# A helical minibinder against a thiol-disulfide isomerase

The starting design, a 63-residue minibinder, lays its first helix across a thiol-disulfide isomerase from Candidatus Kinetoplastibacterium. All structures and binding effects here are predicted by computation, and none is measured in a laboratory.

Target: MLLYPNKDKLLNKEKDCYLILCFCADWCNTCRQYKQKLSILSDQLKRHMFYWIDIEDNYEFIGDEDIINFPTLLVQIDKKTVFYGNIDSNIDHLSMVIKTISIDSNHIKTKLPNVWKMLEL

Starting binder: QIKFKGSGSSSAQRILEKRYRELRRRLRILKLRRKYDPEMAPETDKEIKEVIAMLREVEKLLA

In silico complex, binder last:
């Protein structure tokens, strides 16, 4: 199920939980189409927590990072960033990213805030 | 980008620095909106001009 920061608190404490944030905007047509496909994928992947982050409504999740293209994706495993960047709007690219990352993937340093903690509040 | 020499932690200085960061964030959002919602370009361009003017005013006060 596709989750939203303002409505859905992160309550899952399971190990190896994947957190996936998609940064987009409602005025972007590509984003609106991607959201529908992301919602379907989120229903198929039960161990993954998918959040939709609208940059107008939830800009605090971006902190000091620059987002210059949509969609932009953050993937965390156990609170560690293993992917951050712009991704093609074809949903198969996200599926490939999910298949290739693991807890052993290189961790990426970003200027993003502690999104895990922000979602628990 | 302007580096601020915080010689004191005055409330006015911190308010202005916070305002500067907020305006910079707004400008980045507006540039994305200009790129991805071109049908609204006149409104977006007007808002960009307003934000740039506000940034210039805050920069003067922080200089």
């Amino acid at each position: 199920m596709l989750l939203y920061p303002n409505k859905d608190k992160l309550l899952n404490k399971e190990k190896d939980c994947y957190l996936i944030l998609c940064f987009c905007a409602d005025w972007c047509n590509t984003c609106r189409q991607y959201k529908q496909k992301l919602s379907i994928l989120s229903d198929q992947l039960k161990r993954h927590m998918f959040y939709w982050i609208d940059i107008e409504d939830n800009y605090e999740f971006i902190g000091d990072e620059d987002i210059i293209n949509f969609p932009t994706l953050l993937v965390q495993i156990d609170k560690k960033t293993v992917f951050y960047g712009n991704i093609d709007s074809n949903i198969d690219h996200l599926s490939m990213v999910i298949k290739t990352i693991s807890i052993d993937s290189n961790h990426i340093k970003t200027k993003l805030p502690n999104v895990w903690k922000m979602l628990e509040l | 980008q302007i580096k601020f020499k915080g010689s004191g932690s005055s409330s006015a200085q911190r308010i202005l620095e916070k305002r500067y960061r907020e305006l910079r964030r707004r400008l980045r959002i507006l540039k994305l909106r200009r790129k991805y919602d071109p049908e609204m370009a006149p409104e977006t361009d007007k808002e960009i001009k307003e934000v740039i003017a506000m940034l210039r005013e805050v920069e003067k006060l922080l200089a």

The binder's R25, R26 and R28 meet a largely acidic stretch that includes the target's E56, Y59 and D66. Binder I29 and L32 make hydrophobic contacts in the middle, while R33, K35, Y36 and D37 face the target's loops at W27 and I68 to F70.

Each variant is made from the best design so far, the incumbent, and compared with it. Mutations are always in the binder, and the residues they touch belong to the target.

## Along the first helix

What do R25E and L32A do together? R25 rests against target Y59, and L32 against I67, I68 and F70. Predicted binding is much weaker, and the variant has no reliable placement. Alanine probably leaves a hydrophobic gap, while glutamate may be repelled by the acidic surface.

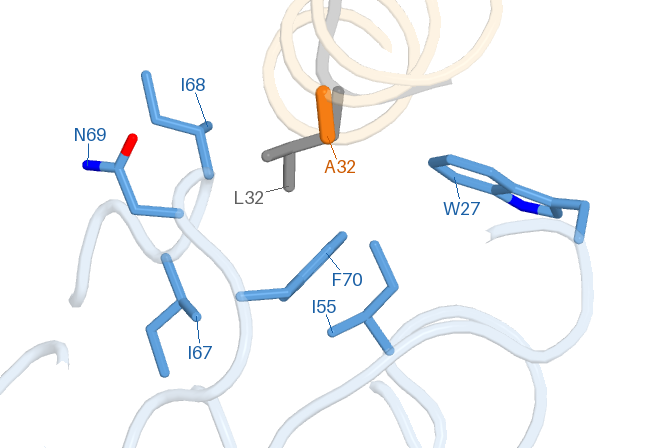
L32A near target I67, I68 and F70, with the old side chain gray, the new one orange and target residues blue. The close-ups each come from a single predicted structure, whose polar contacts are dashed; only those that persist from model to model count as bonds in the text.

How about R28L, R33K and M54Q? R28 hydrogen-bonds to target Y59 and forms a salt bridge with D66, R33 touches W27, and M54, in the second helix, has no lasting contact. Predicted binding is stronger, making this the incumbent. L28 lies against I62, D66 and I67, K33 stays on W27, and Q54 remains uninvolved. Binder R25 gains a hydrogen bond to the G63 backbone. Hydrophobic packing may repay the lost salt bridge, though no mutation is tested alone.

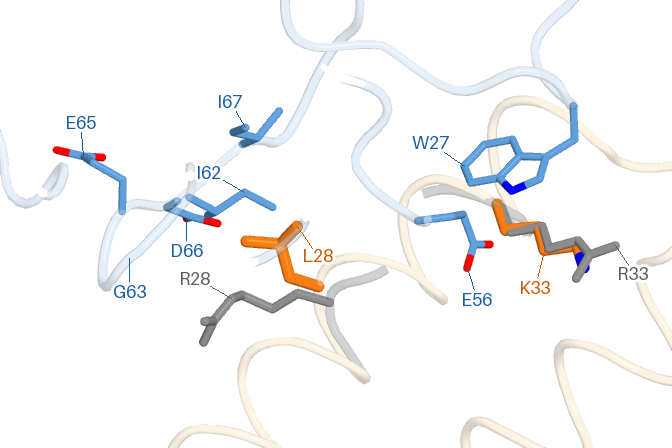
R28L and R33K with target W27, I62, D66 and I67.

What follows from R25Y with Y36V? R25 touches target Y59 and bonds to the backbone of Y59 and G63. Y36 spans W27, C28, N69 and F70, hydrogen-bonding to N69 and the F70 backbone. The pair greatly weakens predicted binding and leaves the pose uncertain. Valine has neither tyrosine's reach nor its hydroxyl, and tyrosine may not reproduce arginine's backbone bonds.

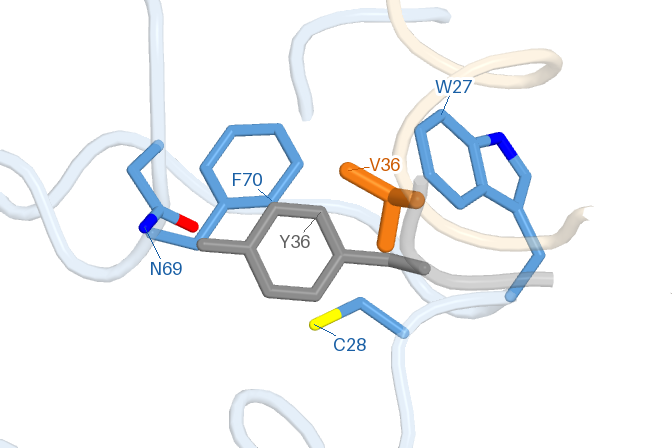
Y36V with target W27, C28, N69 and F70.

What happens when K33L and D37S replace two residues touching target W27? Predicted binding is weaker. L33 still touches W27, but S37 does not. Binder R25 trades its G63 backbone bond for one to E56, while L28 loses I62 and I29 loses I55, suggesting that the helix has shifted.

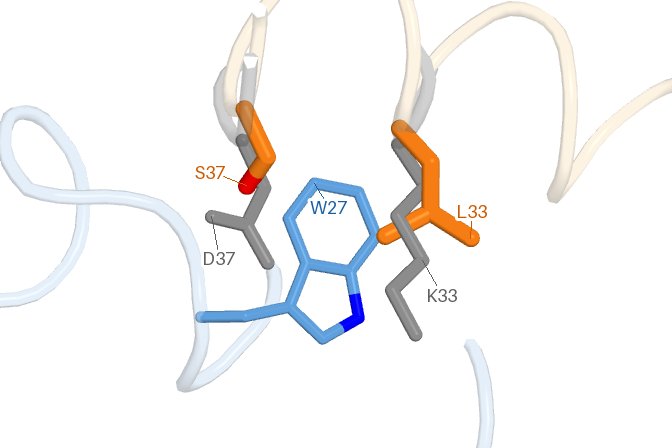
K33L and D37S beside target W27.

How do R25V, I29E and K35L fare? R25 bonds to the target's Y59 and G63 backbone, I29 touches I55, and K35 bonds to N69 and the I68 backbone. Predicted binding falls sharply, with no dependable pose. Valine and leucine side chains cannot hydrogen-bond, and glutamate probably suits hydrophobic I55 poorly.

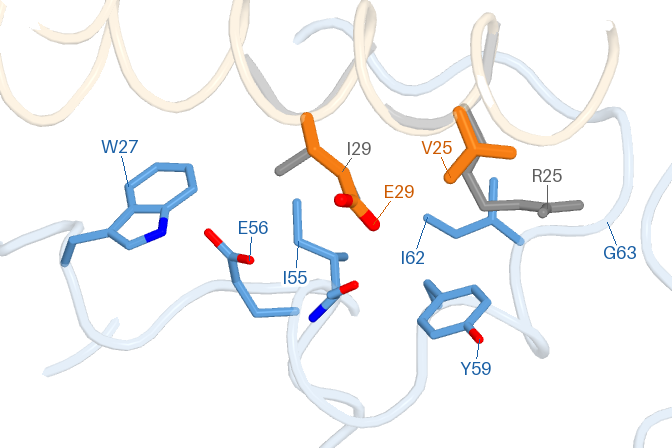
I29E and R25V, laid onto the earlier design's pose, near target I55, E56, Y59 and G63.

## The loop around I67 and the face of W27

What comes of Q13G with L28I? Q13 has no lasting contact, while L28 touches target I62, D66 and I67. This variant has stronger predicted binding and becomes the incumbent. G13 stays out of contact and I28 touches only I67, but binder R21 gains a salt bridge to D64, and R24 bonds to the D64 and E65 backbone. Either mutation might reseat the helix so that these arginines reach the loop.

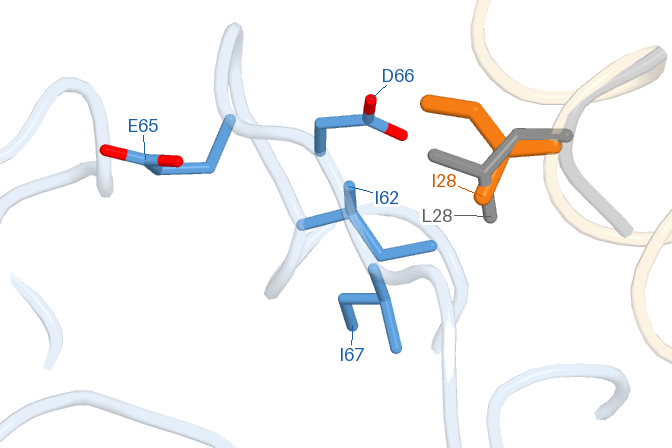
L28I with target I62, E65, D66 and I67.

What if L32R, Y36R and D37E come together? L32 now touches target W27 and I67 through F70, Y36 spans W27, C28, N69 and F70, and D37 touches W27. Predicted binding is far weaker, and no convincing arrangement emerges. Burying charged arginines against this largely nonpolar surface is the likely cost.

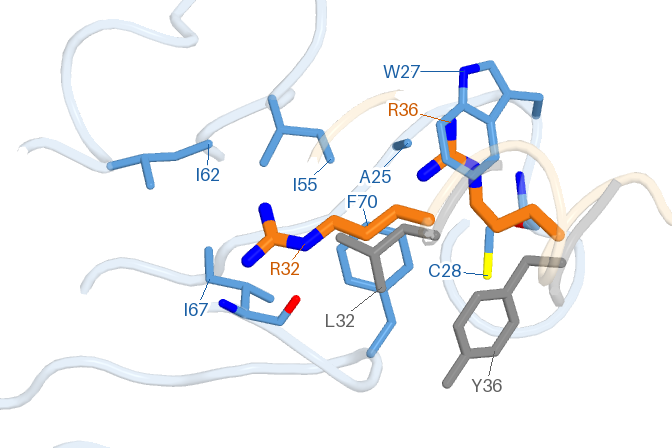
L32R and Y36R, laid onto the earlier design's pose, near target W27, C28, I67 and F70.

What about R21K, I29T, L32M and D37E? R21 pairs with target D64, I29 touches I55 and E56, L32 covers W27 and I67 through F70, and D37 touches W27. Together they weaken predicted binding greatly. T29 and E37 keep their partners, but K21 loses D64 and M32 loses I67. Binder R24 swaps its backbone bonds for a D66 salt bridge, R25 gains Y59, and Y36 leaves W27. Mild substitutions apparently add up to a looser fit.

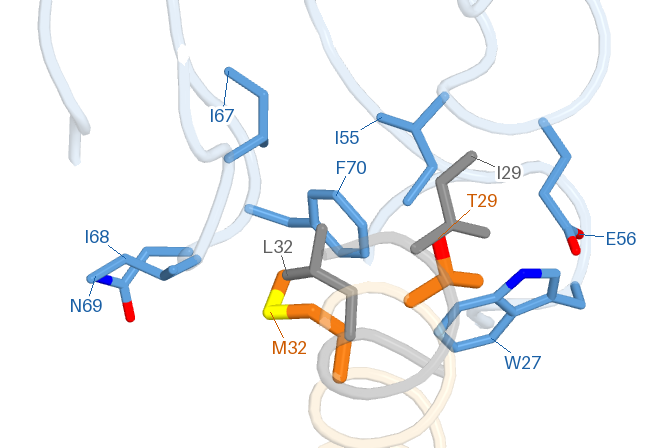
L32M and I29T with target W27, I55, E56 and I67 through F70.

Where do R26K, L32K and D37F lead? R26 forms a salt bridge with target E56, L32 sits against W27 and the I67 to F70 loop, and D37 touches W27. Much weaker predicted binding results, without a trustworthy pose. K26 preserves its charge, so the new charge at hydrophobic position 32 is the likelier culprit.

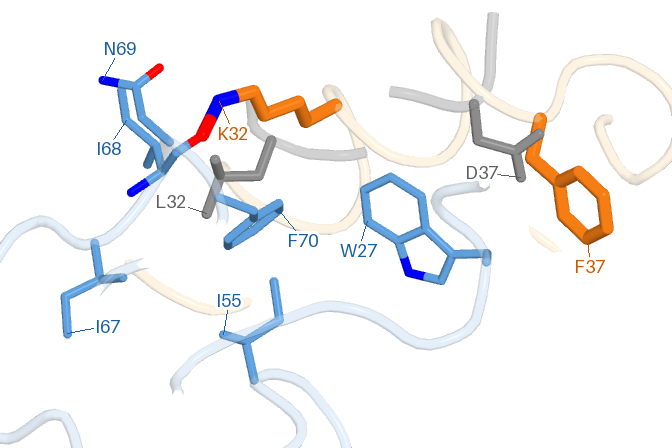
L32K and D37F near target W27, I67, I68 and F70.

What is the effect of R25T, L32I, K33Y and Y36Q? R25 touches target I62 and bonds to the G63 backbone, K33 touches W27, and L32 and Y36 share W27, N69 and F70. Predicted binding is far weaker, and the placement is unresolved. Threonine's short reach, isoleucine's different branching and the loss of the ring at 36 could each contribute.

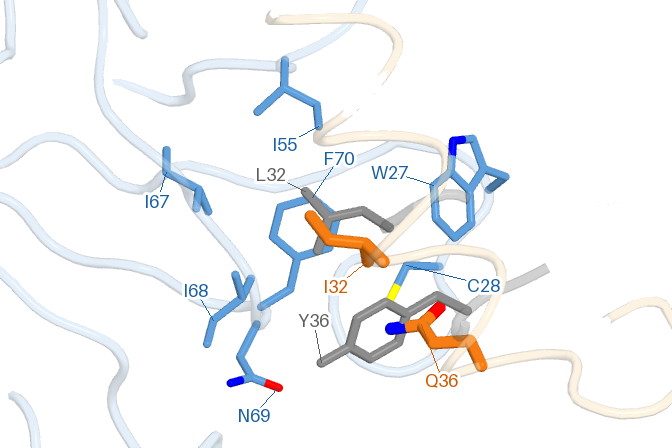
L32I and Y36Q near target W27, C28 and I67 through F70.

## The two ends of the interface

How does the binder respond to R21Y and K33A? R21 pairs with target D64, and K33 touches W27. Predicted binding weakens greatly. A33 still meets W27, but Y21 only grazes D64. Binder R24 loses E65, and R25 leaves I62 and G63 for Y59, while L32 gains I55. Losing the salt bridge may loosen the hold on the acidic loop.

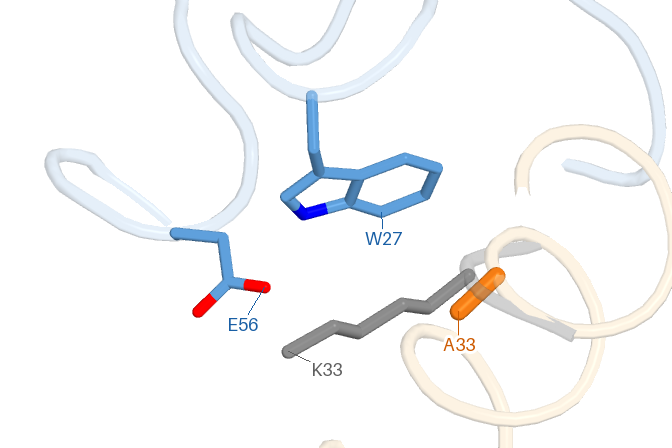
K33A with target W27 and E56.

What do Q1N, S10T, A12K and D37F bring? Q1, S10 and A12 have no lasting contacts, and D37 touches target W27. Predicted binding strengthens, and this variant takes over as incumbent. F37 lies against W27, N1 just brushes D64 and K111, and T10 and K12 stay out of contact. An aromatic ring plausibly suits tryptophan better than a carboxylate does, but D37F is not isolated, and it did not rescue the variant carrying L32K.

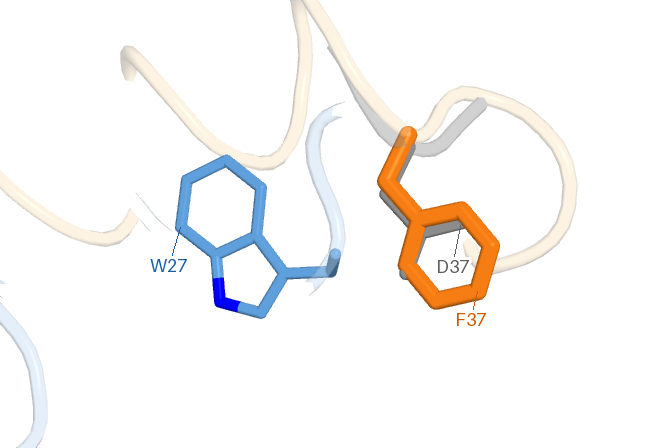
D37F beside target W27.

## The middle and last turns of the helix

What happens with I29Y and Y36S? I29 touches target I55 and E56, while Y36 covers W27, C28, N69 and F70. Predicted binding is much weaker, with no settled pose. Tyrosine may crowd position 29, and serine is probably too small to fill the space at 36.

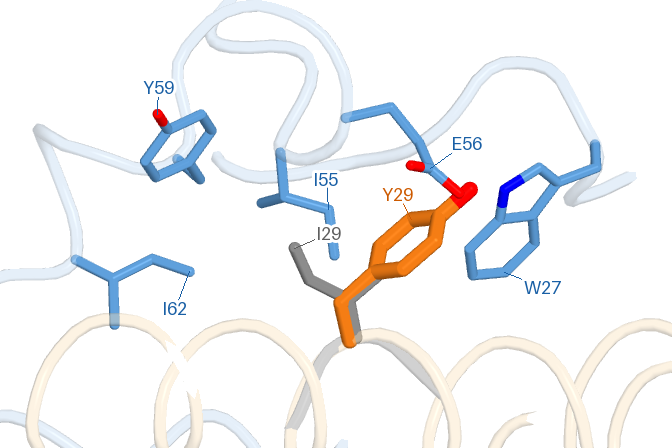
I29Y, laid onto the earlier design's pose, near target I55, E56 and Y59.

How do R25L, I28F and L32W compare? R25 touches target Y59 and I62 and bonds to the G63 backbone, I28 touches I67, and L32 meets I67 through F70. Predicted binding drops steeply, and the pose is unreliable. The large rings may push the helix away, and leucine cannot replace arginine's hydrogen bond.

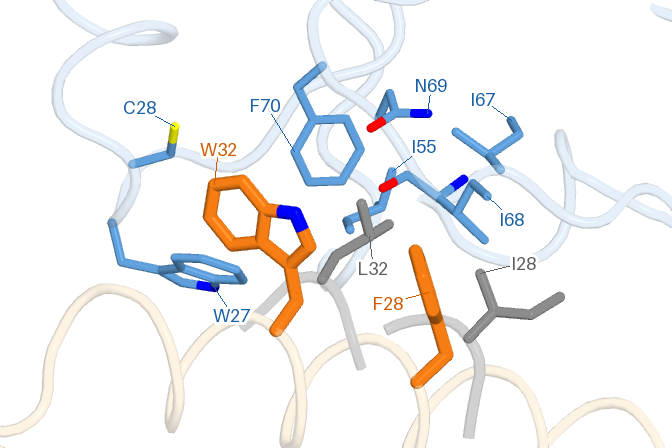
L32W and I28F near target I55 and I67 through F70.

What if K33H and F37L replace two residues lying against target W27? The variant has far weaker predicted binding. Both new residues touch W27, and H33 adds hydrogen bonds to W27 and E56. Binder R24 gains a D66 salt bridge, but R26 loses its own with E56, R25 loses I62, and I29 loses I55. Histidine may compete for E56, though the contacts do not clearly explain so large a drop.

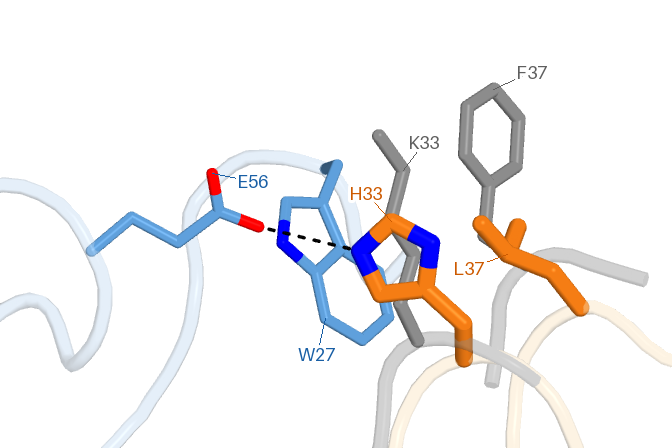
K33H and F37L with target W27 and E56.

What results from R24V, K33L and Y36N? R24 bonds to the target's D64 and E65 backbone, K33 touches W27, and Y36 bridges W27 and C28 to N69 and F70. Predicted binding is greatly weakened, and the placement is doubtful. Valine cannot make those bonds and asparagine lacks the ring, so both ends probably lose support.

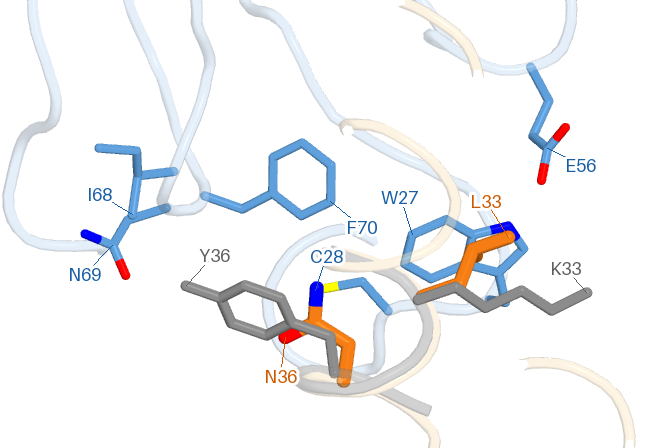
Y36N and K33L, laid onto the earlier design's pose, near target W27, C28, N69 and F70.

What about I28V, L32K and Y36I? I28 touches target I67, L32 meets I67 through F70, and Y36 both covers and hydrogen-bonds to N69 and F70. Predicted binding is much weaker, and no credible pose appears. A charge at 32 with smaller residues on either side probably disrupts the hydrophobic center.

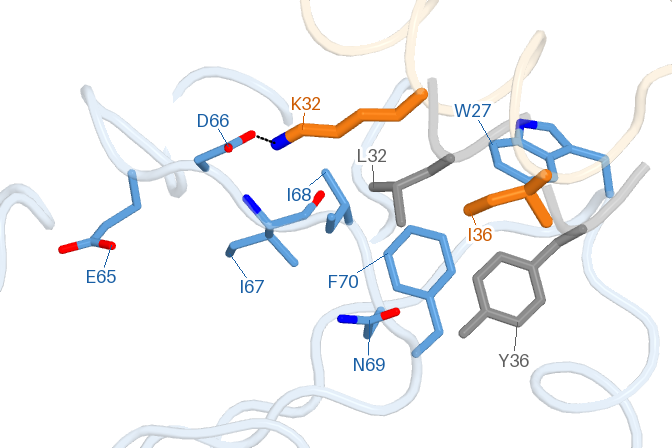
L32K and Y36I near target W27 and I67 through F70.

## What the target favors

The best design carries Q1N, S10T, A12K, Q13G, R28I, R33K, D37F and M54Q. Its predicted binding is far stronger than the starting design's, and its interface is modelled with confidence.

Final binder: NIKFKGSGSTSKGRILEKRYRELRRRLIILKLKRKYFPEMAPETDKEIKEVIAQLREVEKLLA

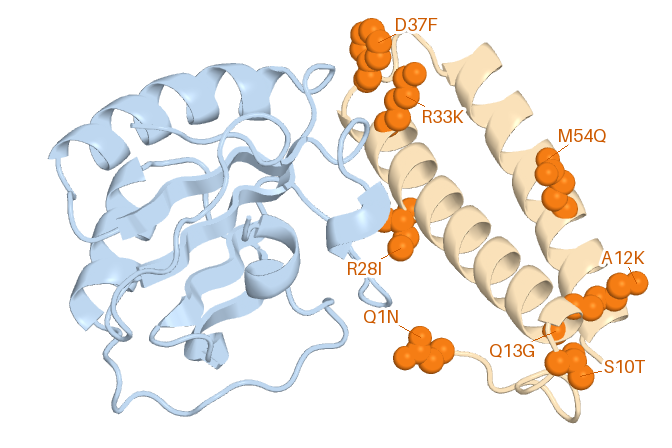
The final complex, with the target pale blue, the binder pale orange and side chains that differ from the start as orange spheres.

The predictions favor a hydrophobic center: binder I28 on target I67, I29 on I55, and L32 on I67 through F70. Beside it, Y36 supplies a broad ring and hydrogen bonds. Every variant that replaces L32 or Y36 has far weaker predicted binding, although each also changes something else.

Toward the acidic side, they favor arginines: binder R21 and R26 for salt bridges with target D64 and E56, and R24 and R25 for backbone bonds to D64, E65 and G63. At the other end, they favor K33 and F37 against target W27, with K35 bonding to I68 and N69.

They argue against charge or a change of size at binder positions 29 and 32, against losing the tyrosine at 36, and against giving up the arginines that hold the acidic loop.